Student: The target is a phage gp6-like head-tail connector protein from Clostridium.

Target sequence: MTTTVPEGILEMIKAYLHITWEDANTELNLIDAIESSVAYLQGIAGVSAIDFEVNRLARDLLKDRCRYINSQALEVFEKNFASELMSLHIQSLVDSQPDVVEV

Starting minibinder: STIAFLLRMFDTLLELAIELVKANVSEDDIKKIVKKRMLELHAEEIENLKAQGKSEAEIQDFKDWLKKNDKAQKDLIDYATEALVKIHNQ

Co-folded model of the target and the binder:
Amino acid sequence: MTTTVPEGILEMIKAYLHITWEDANTELNLIDAIESSVAYLQGIAGVSAIDFEVNRLARDLLKDRCRYINSQALEVFEKNFASELMSLHIQSLVDSQPDVVEV
Amino acid sequence: STIAFLLRMFDTLLELAIELVKANVSEDDIKKIVKKRMLELHAEEIENLKAQGKSEAEIQDFKDWLKKNDKAQKDLIDYATEALVKIHNQ
């Protein structure tokens, strides 16, 4: 089963989570967690796509959300990262405001 | 949920900040006005929770969260205001 997760992101998350062996079920579960977290963070930011190679805040949130999923602690993720999630939301709103400049 | 409220609140606060920047209100005054509006939105959400029938314990948990995260919210308002003023003055 293939996915749209870029290979670089998958390897980054494997390294972050200290996953050193290859197991098809572990990798499929991780890909699912990445896809879920990408969708979640894009919803927080209010955009259709985030460039996780450029946006450090979003990349760090992706890593941490995957860590929380992998540790079966997802239910506390929003509480623990509320500040960072709001920063992502605000960053995206400010970045989308050309009207302040172009009126 | 708390995060859903915060997203709605910051959408409202940012719209207000943009309006004030376009009206050439000073950066310091924008920060004060937006922070005052934040406190009003906190109070409104508390009343919404009461109207929804939330328990006193649930409402107190929300109030405690707001107090614990007061500085973080104000810092985000400062950040957004400073960025918007900089963009406007370019």

Every structure and binding effect discussed here is predicted by computation, not measured.

The first candidate has I87->R in the binder's third helix. What happens?

Tutor: Predicted binding is about the same. Isoleucine only grazes the target's V94 and V100, while arginine hydrogen-bonds to the backbone of V94 and Q97. Those bonds may merely repay the cost of taking a charged group out of water. The starting design remains the baseline.

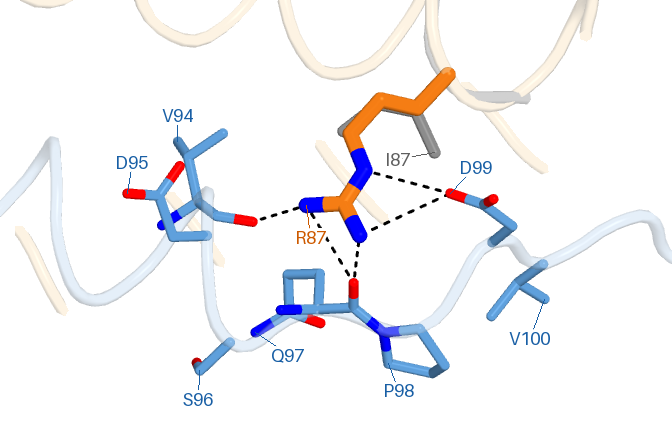
I87->R near target V94, Q97 and V100, with the old side chain gray, the new one orange and target residues blue. Dashes in these pictures mark polar contacts in a single prediction; only those that persist from model to model count as bonds in the text.

Student: What about L6->F + L76->R, in the first and third helices?

Tutor: The pair is expected to help and becomes the baseline. F6 rests against the target's M86 as leucine did, offering a broader face to its sulfur-containing side chain. R76 also keeps contact with M86, trades target S87 for I90, and hydrogen-bonds to S83. Since they arrive together, neither can be credited alone.

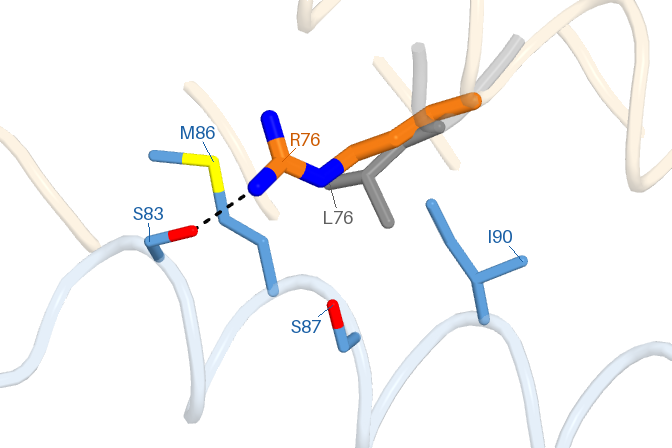
L76->R with target S83, M86, S87 and I90.

Student: Next is I3->Y + F6->L, both in the first helix.

Tutor: Predicted binding is much weaker, so the baseline stays. I3 nestles among the target's E78, A82, L85 and M86, and F6 adjoins M86, but the candidate has no reliable bound arrangement. Tyrosine may be too bulky for that spot, though its effect cannot be separated from losing the F6 ring.

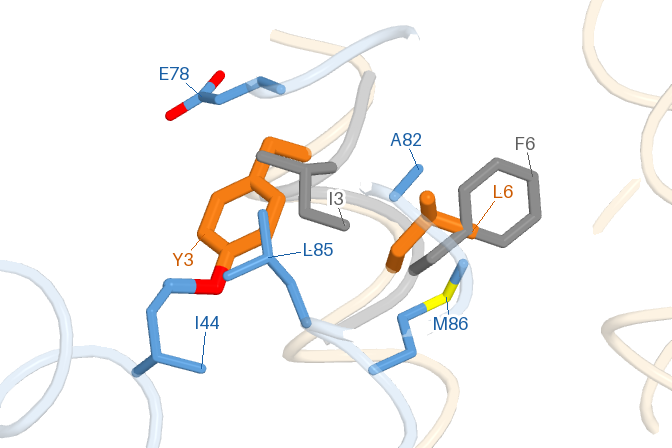
I3->Y + F6->L near target E78, A82, L85 and M86.

Student: And L14->F, farther along that helix?

Tutor: This is expected to help. Leucine touches only the target's L93, whereas phenylalanine reaches L93, V94 and Q97. The larger ring probably covers nonpolar surface that leucine leaves exposed. F14 joins the baseline.

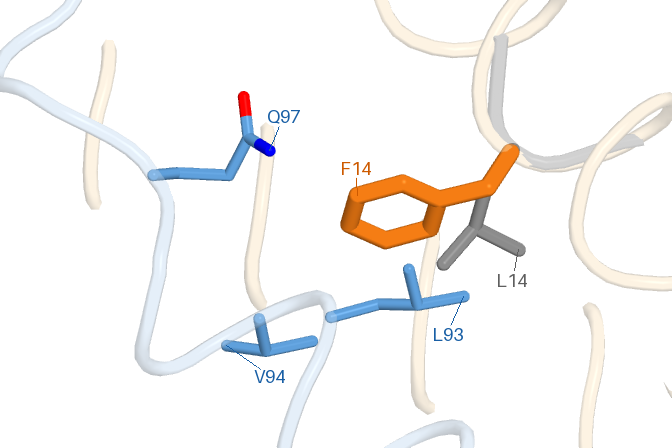
L14->F with target L93, V94 and Q97.

Student: How does I87->R fare on this baseline?

Tutor: Here it is expected to hurt badly and is rejected. Arginine again bonds to the backbone of the target's V94 and Q97, giving up isoleucine's packing against V100. The binder's F14 now also touches V94 and Q97, so the two may interfere, but that is a guess. The same substitution can behave differently as its surroundings change.

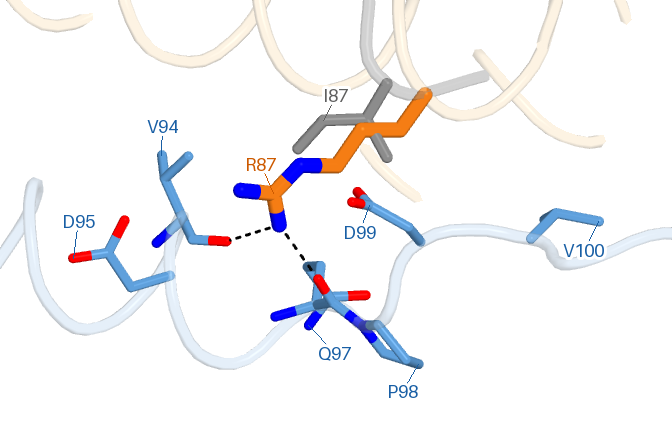
I87->R near target V94, Q97 and V100.

Student: What does F6->R do?

Tutor: It makes predicted binding far weaker, and F6 stays. The ring lies against the target's M86, while the arginine candidate cannot be placed with confidence. A charge probably suits this greasy contact poorly.

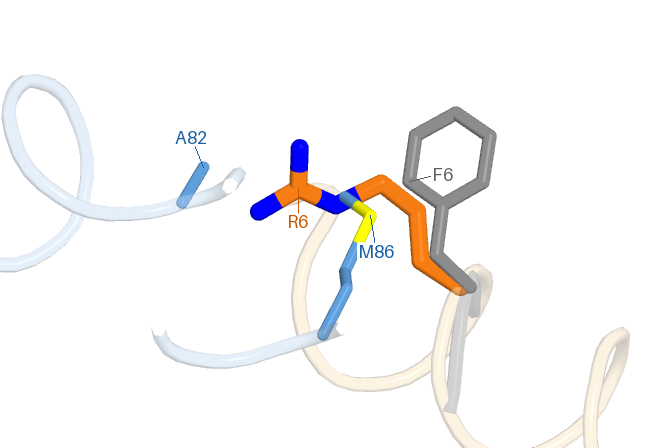
F6->R laid onto the earlier design's pose, near target A82 and M86.

Student: Then F10->P, within the first helix?

Tutor: Predicted binding drops sharply, so we keep F10. It spans the target's M86 and I90, and no trustworthy complex emerges with proline. Proline removes the ring and lacks the backbone NH a helix needs, so both packing and fold may suffer.

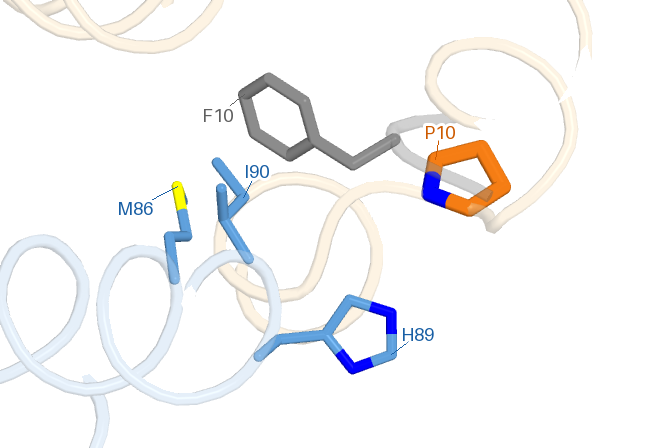
F10->P overlaid on the earlier design's pose, with target M86, H89 and I90.

Student: How about I18->V + A80->E, in the first and third helices?

Tutor: Together they are expected to hurt greatly and are discarded. In the baseline, I18 leans on the target's Q97 and A80 just brushes I90. The candidate's placement is uncertain. Valine shortens one contact and glutamate could put a charge beside a nonpolar residue, so either might be responsible.

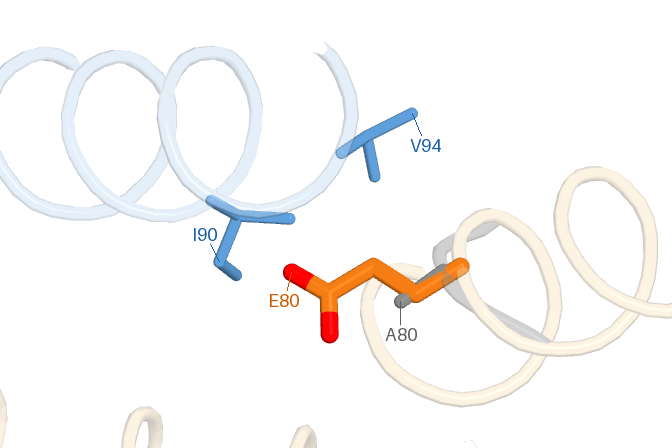
A80->E superimposed on the earlier design's pose, near target I90 and V94.

Student: What of H88->N, near the binder's C-terminus?

Tutor: Predicted binding hardly changes, and neither does the baseline. Histidine sits against V100 in the target's tail, while asparagine only skims V101 and E102. This peripheral contact seems to contribute little.

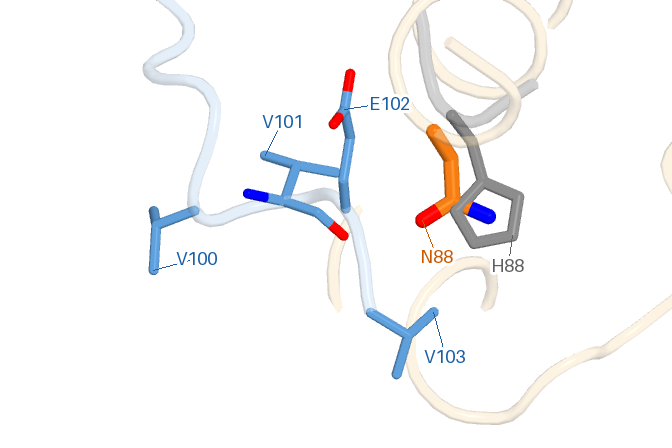
H88->N with target V100, V101 and E102.

Student: At the other end, S1->Y?

Tutor: That is expected to hurt substantially, so serine stays. It scarcely meets the target's E78, whereas tyrosine packs against and hydrogen-bonds to K79. The third helix also changes its contacts: binder W65 leaves target M86, binder N69 and Q73 reach it, and binder A72 meets target S83. These contacts do not explain the loss.

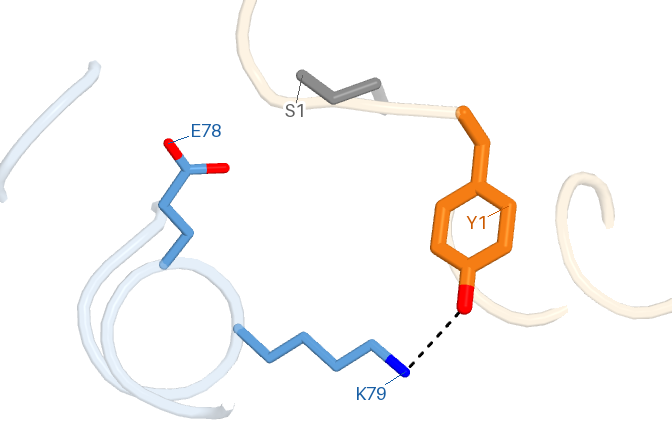
S1->Y beside target E78 and K79.

Student: And L84->V, in the third helix?

Tutor: Predicted binding is essentially unchanged. Leucine touches the target's Q97, and the shorter valine makes no consistent contact, suggesting that this one is dispensable. The baseline keeps leucine.

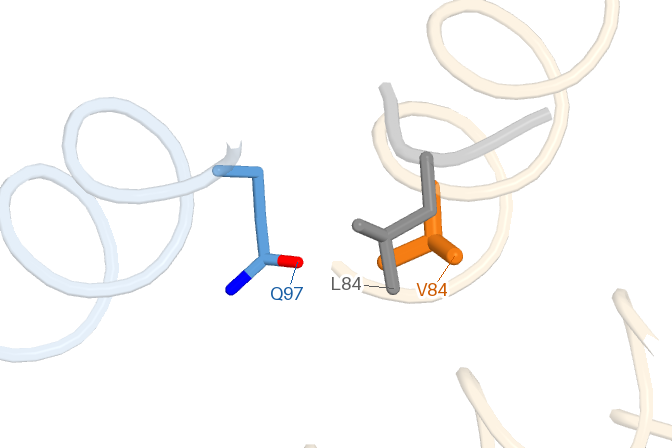
L84->V near target Q97.

Student: What happens with S1->K + A83->I?

Tutor: Predicted binding is far weaker, and neither is kept. S1 lies at the fringe near the target's E78, and A83, in the third helix, fits against target V94. No dependable bound position emerges for the pair. Isoleucine may crowd a gap suited to alanine, but lysine could also be at fault.

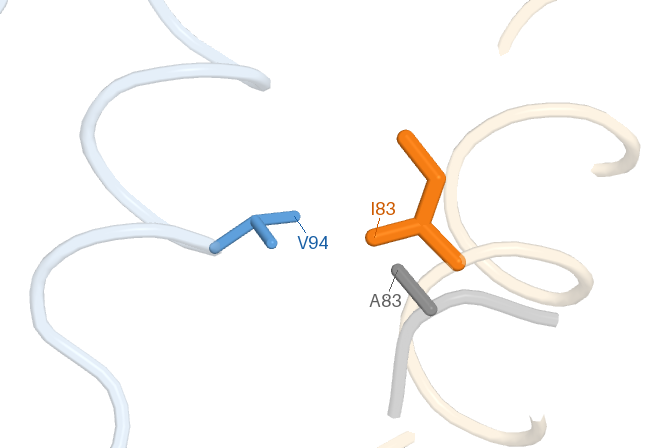
A83->I beside target V94.

Student: Suppose we take F10->M?

Tutor: It is expected to hurt a great deal, so F10 remains. Methionine keeps the contact with the target's I90 but loses M86, and binder I3 loses target L85. Being nonpolar is apparently not enough here: a broad, rigid ring seems needed to bridge M86 and I90.

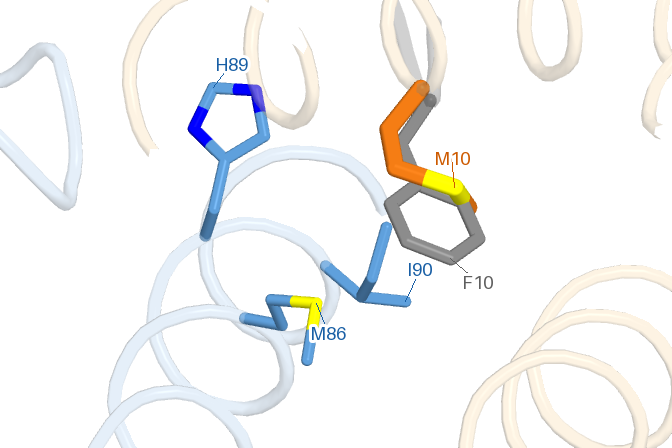
F10->M with target M86, H89 and I90.

Student: And its neighbor, D11->R?

Tutor: Predicted binding is much weaker, and aspartate is retained. D11 hydrogen-bonds to the target's H89, while arginine only brushes H89 and L93. A new bond from the binder's L7 backbone to H89 does not make up for it. A short, negatively charged acceptor is probably the better partner for this histidine.

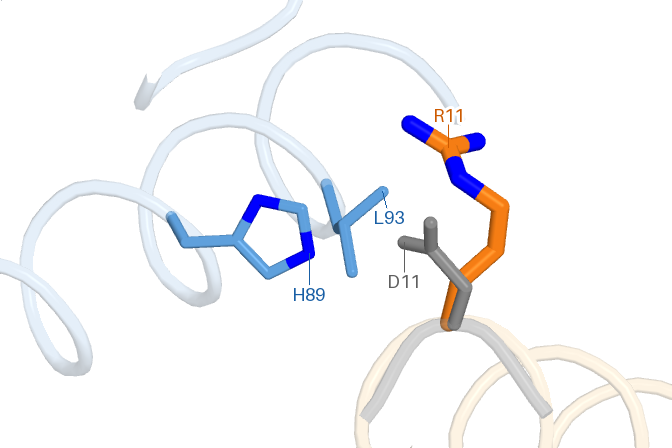
D11->R near target H89 and L93.

Student: What about I3->P?

Tutor: This is expected to hurt severely and is not adopted. Isoleucine's contacts with the target's E78, A82, L85 and M86 give way to an uncertain placement. Proline is often tolerated near the start of a helix, so lost packing may matter more than backbone strain.

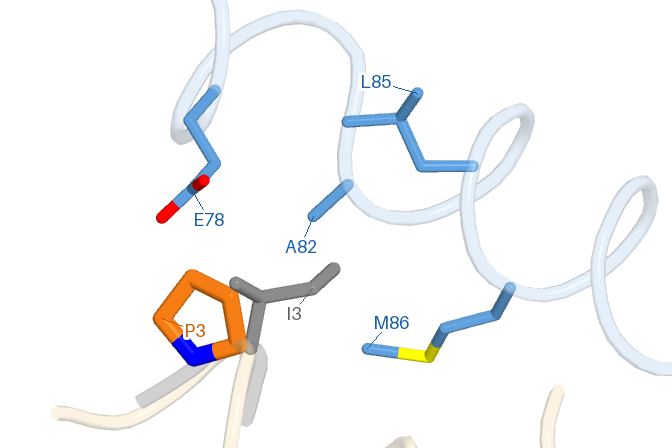
I3->P laid onto the earlier design's pose, with target E78, A82, L85 and M86.

Student: How does I18->H do?

Tutor: Predicted binding falls steeply, so I18 stays. Histidine barely reaches the target's Q97, which isoleucine packs against, and binder R76 loses its packing with target S83. These changes seem small for such a drop. Isoleucine may also support the binder's own fold.

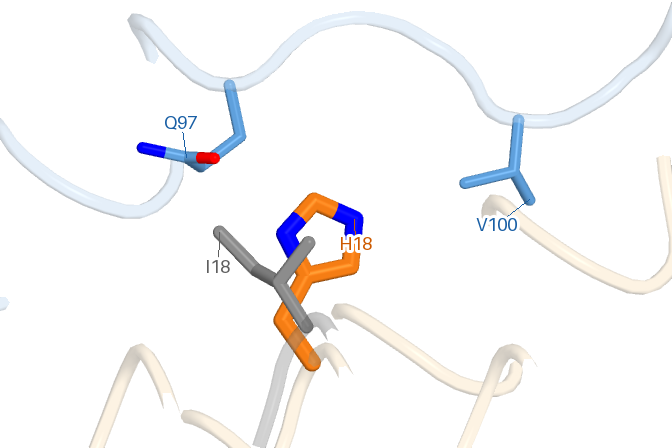
I18->H near target Q97 and V100.

Student: And R76->L, restoring the starting residue?

Tutor: Predicted binding is stronger, and this becomes the baseline. Arginine's hydrogen bonds to the target's S83 disappear, but leucine contacts M86, S87 and I90. Binder W65 also moves from target M86 to E78, K79 and A82. A compact nonpolar side chain seems to suit this patch better. That hints that F6 drove the earlier paired gain, although the baseline has since acquired F14.

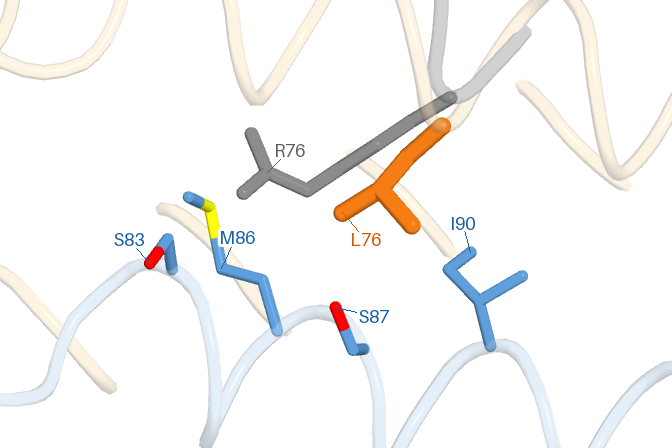
R76->L with target S83, M86, S87 and I90.

Student: Which design is best overall?

Tutor: This one, which differs from the start by L6->F + L14->F. Its predicted binding is much stronger than the starting design's, and its interface is modelled with confidence.

Final sequence: STIAFFLRMFDTLFELAIELVKANVSEDDIKKIVKKRMLELHAEEIENLKAQGKSEAEIQDFKDWLKKNDKAQKDLIDYATEALVKIHNQ

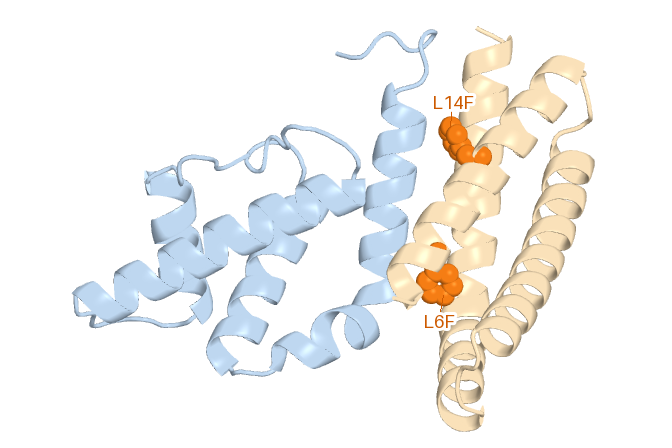
The final complex, with the target pale blue, the binder pale orange and side chains that differ from the start as orange spheres.

Student: So what does this target want from a binder?

Tutor: The predictions favor nonpolar coverage of its helical surface from E78 to V94, especially M86 and I90. On the binder's first helix, they favor isoleucine at 3 against target A82 and L85, and phenylalanines at 6, 10 and 14 covering target M86, I90, L93 and V94. Binder D11 supplies a hydrogen bond to target H89.

On the third helix, leucine is favored over arginine at 76, against target M86, S87 and I90. Binder W65, Y79 and A83 add packing, though none is varied alone. Binder I18 and I87 are best kept, while positions 84 and 88 tolerate smaller residues.

The predictions disfavor proline at binder positions 3 and 10, methionine at 10, arginine at 6 and 11, and tyrosine at 1. They also caution against trading nonpolar packing for new hydrogen bonds, as arginine does at 76 and 87.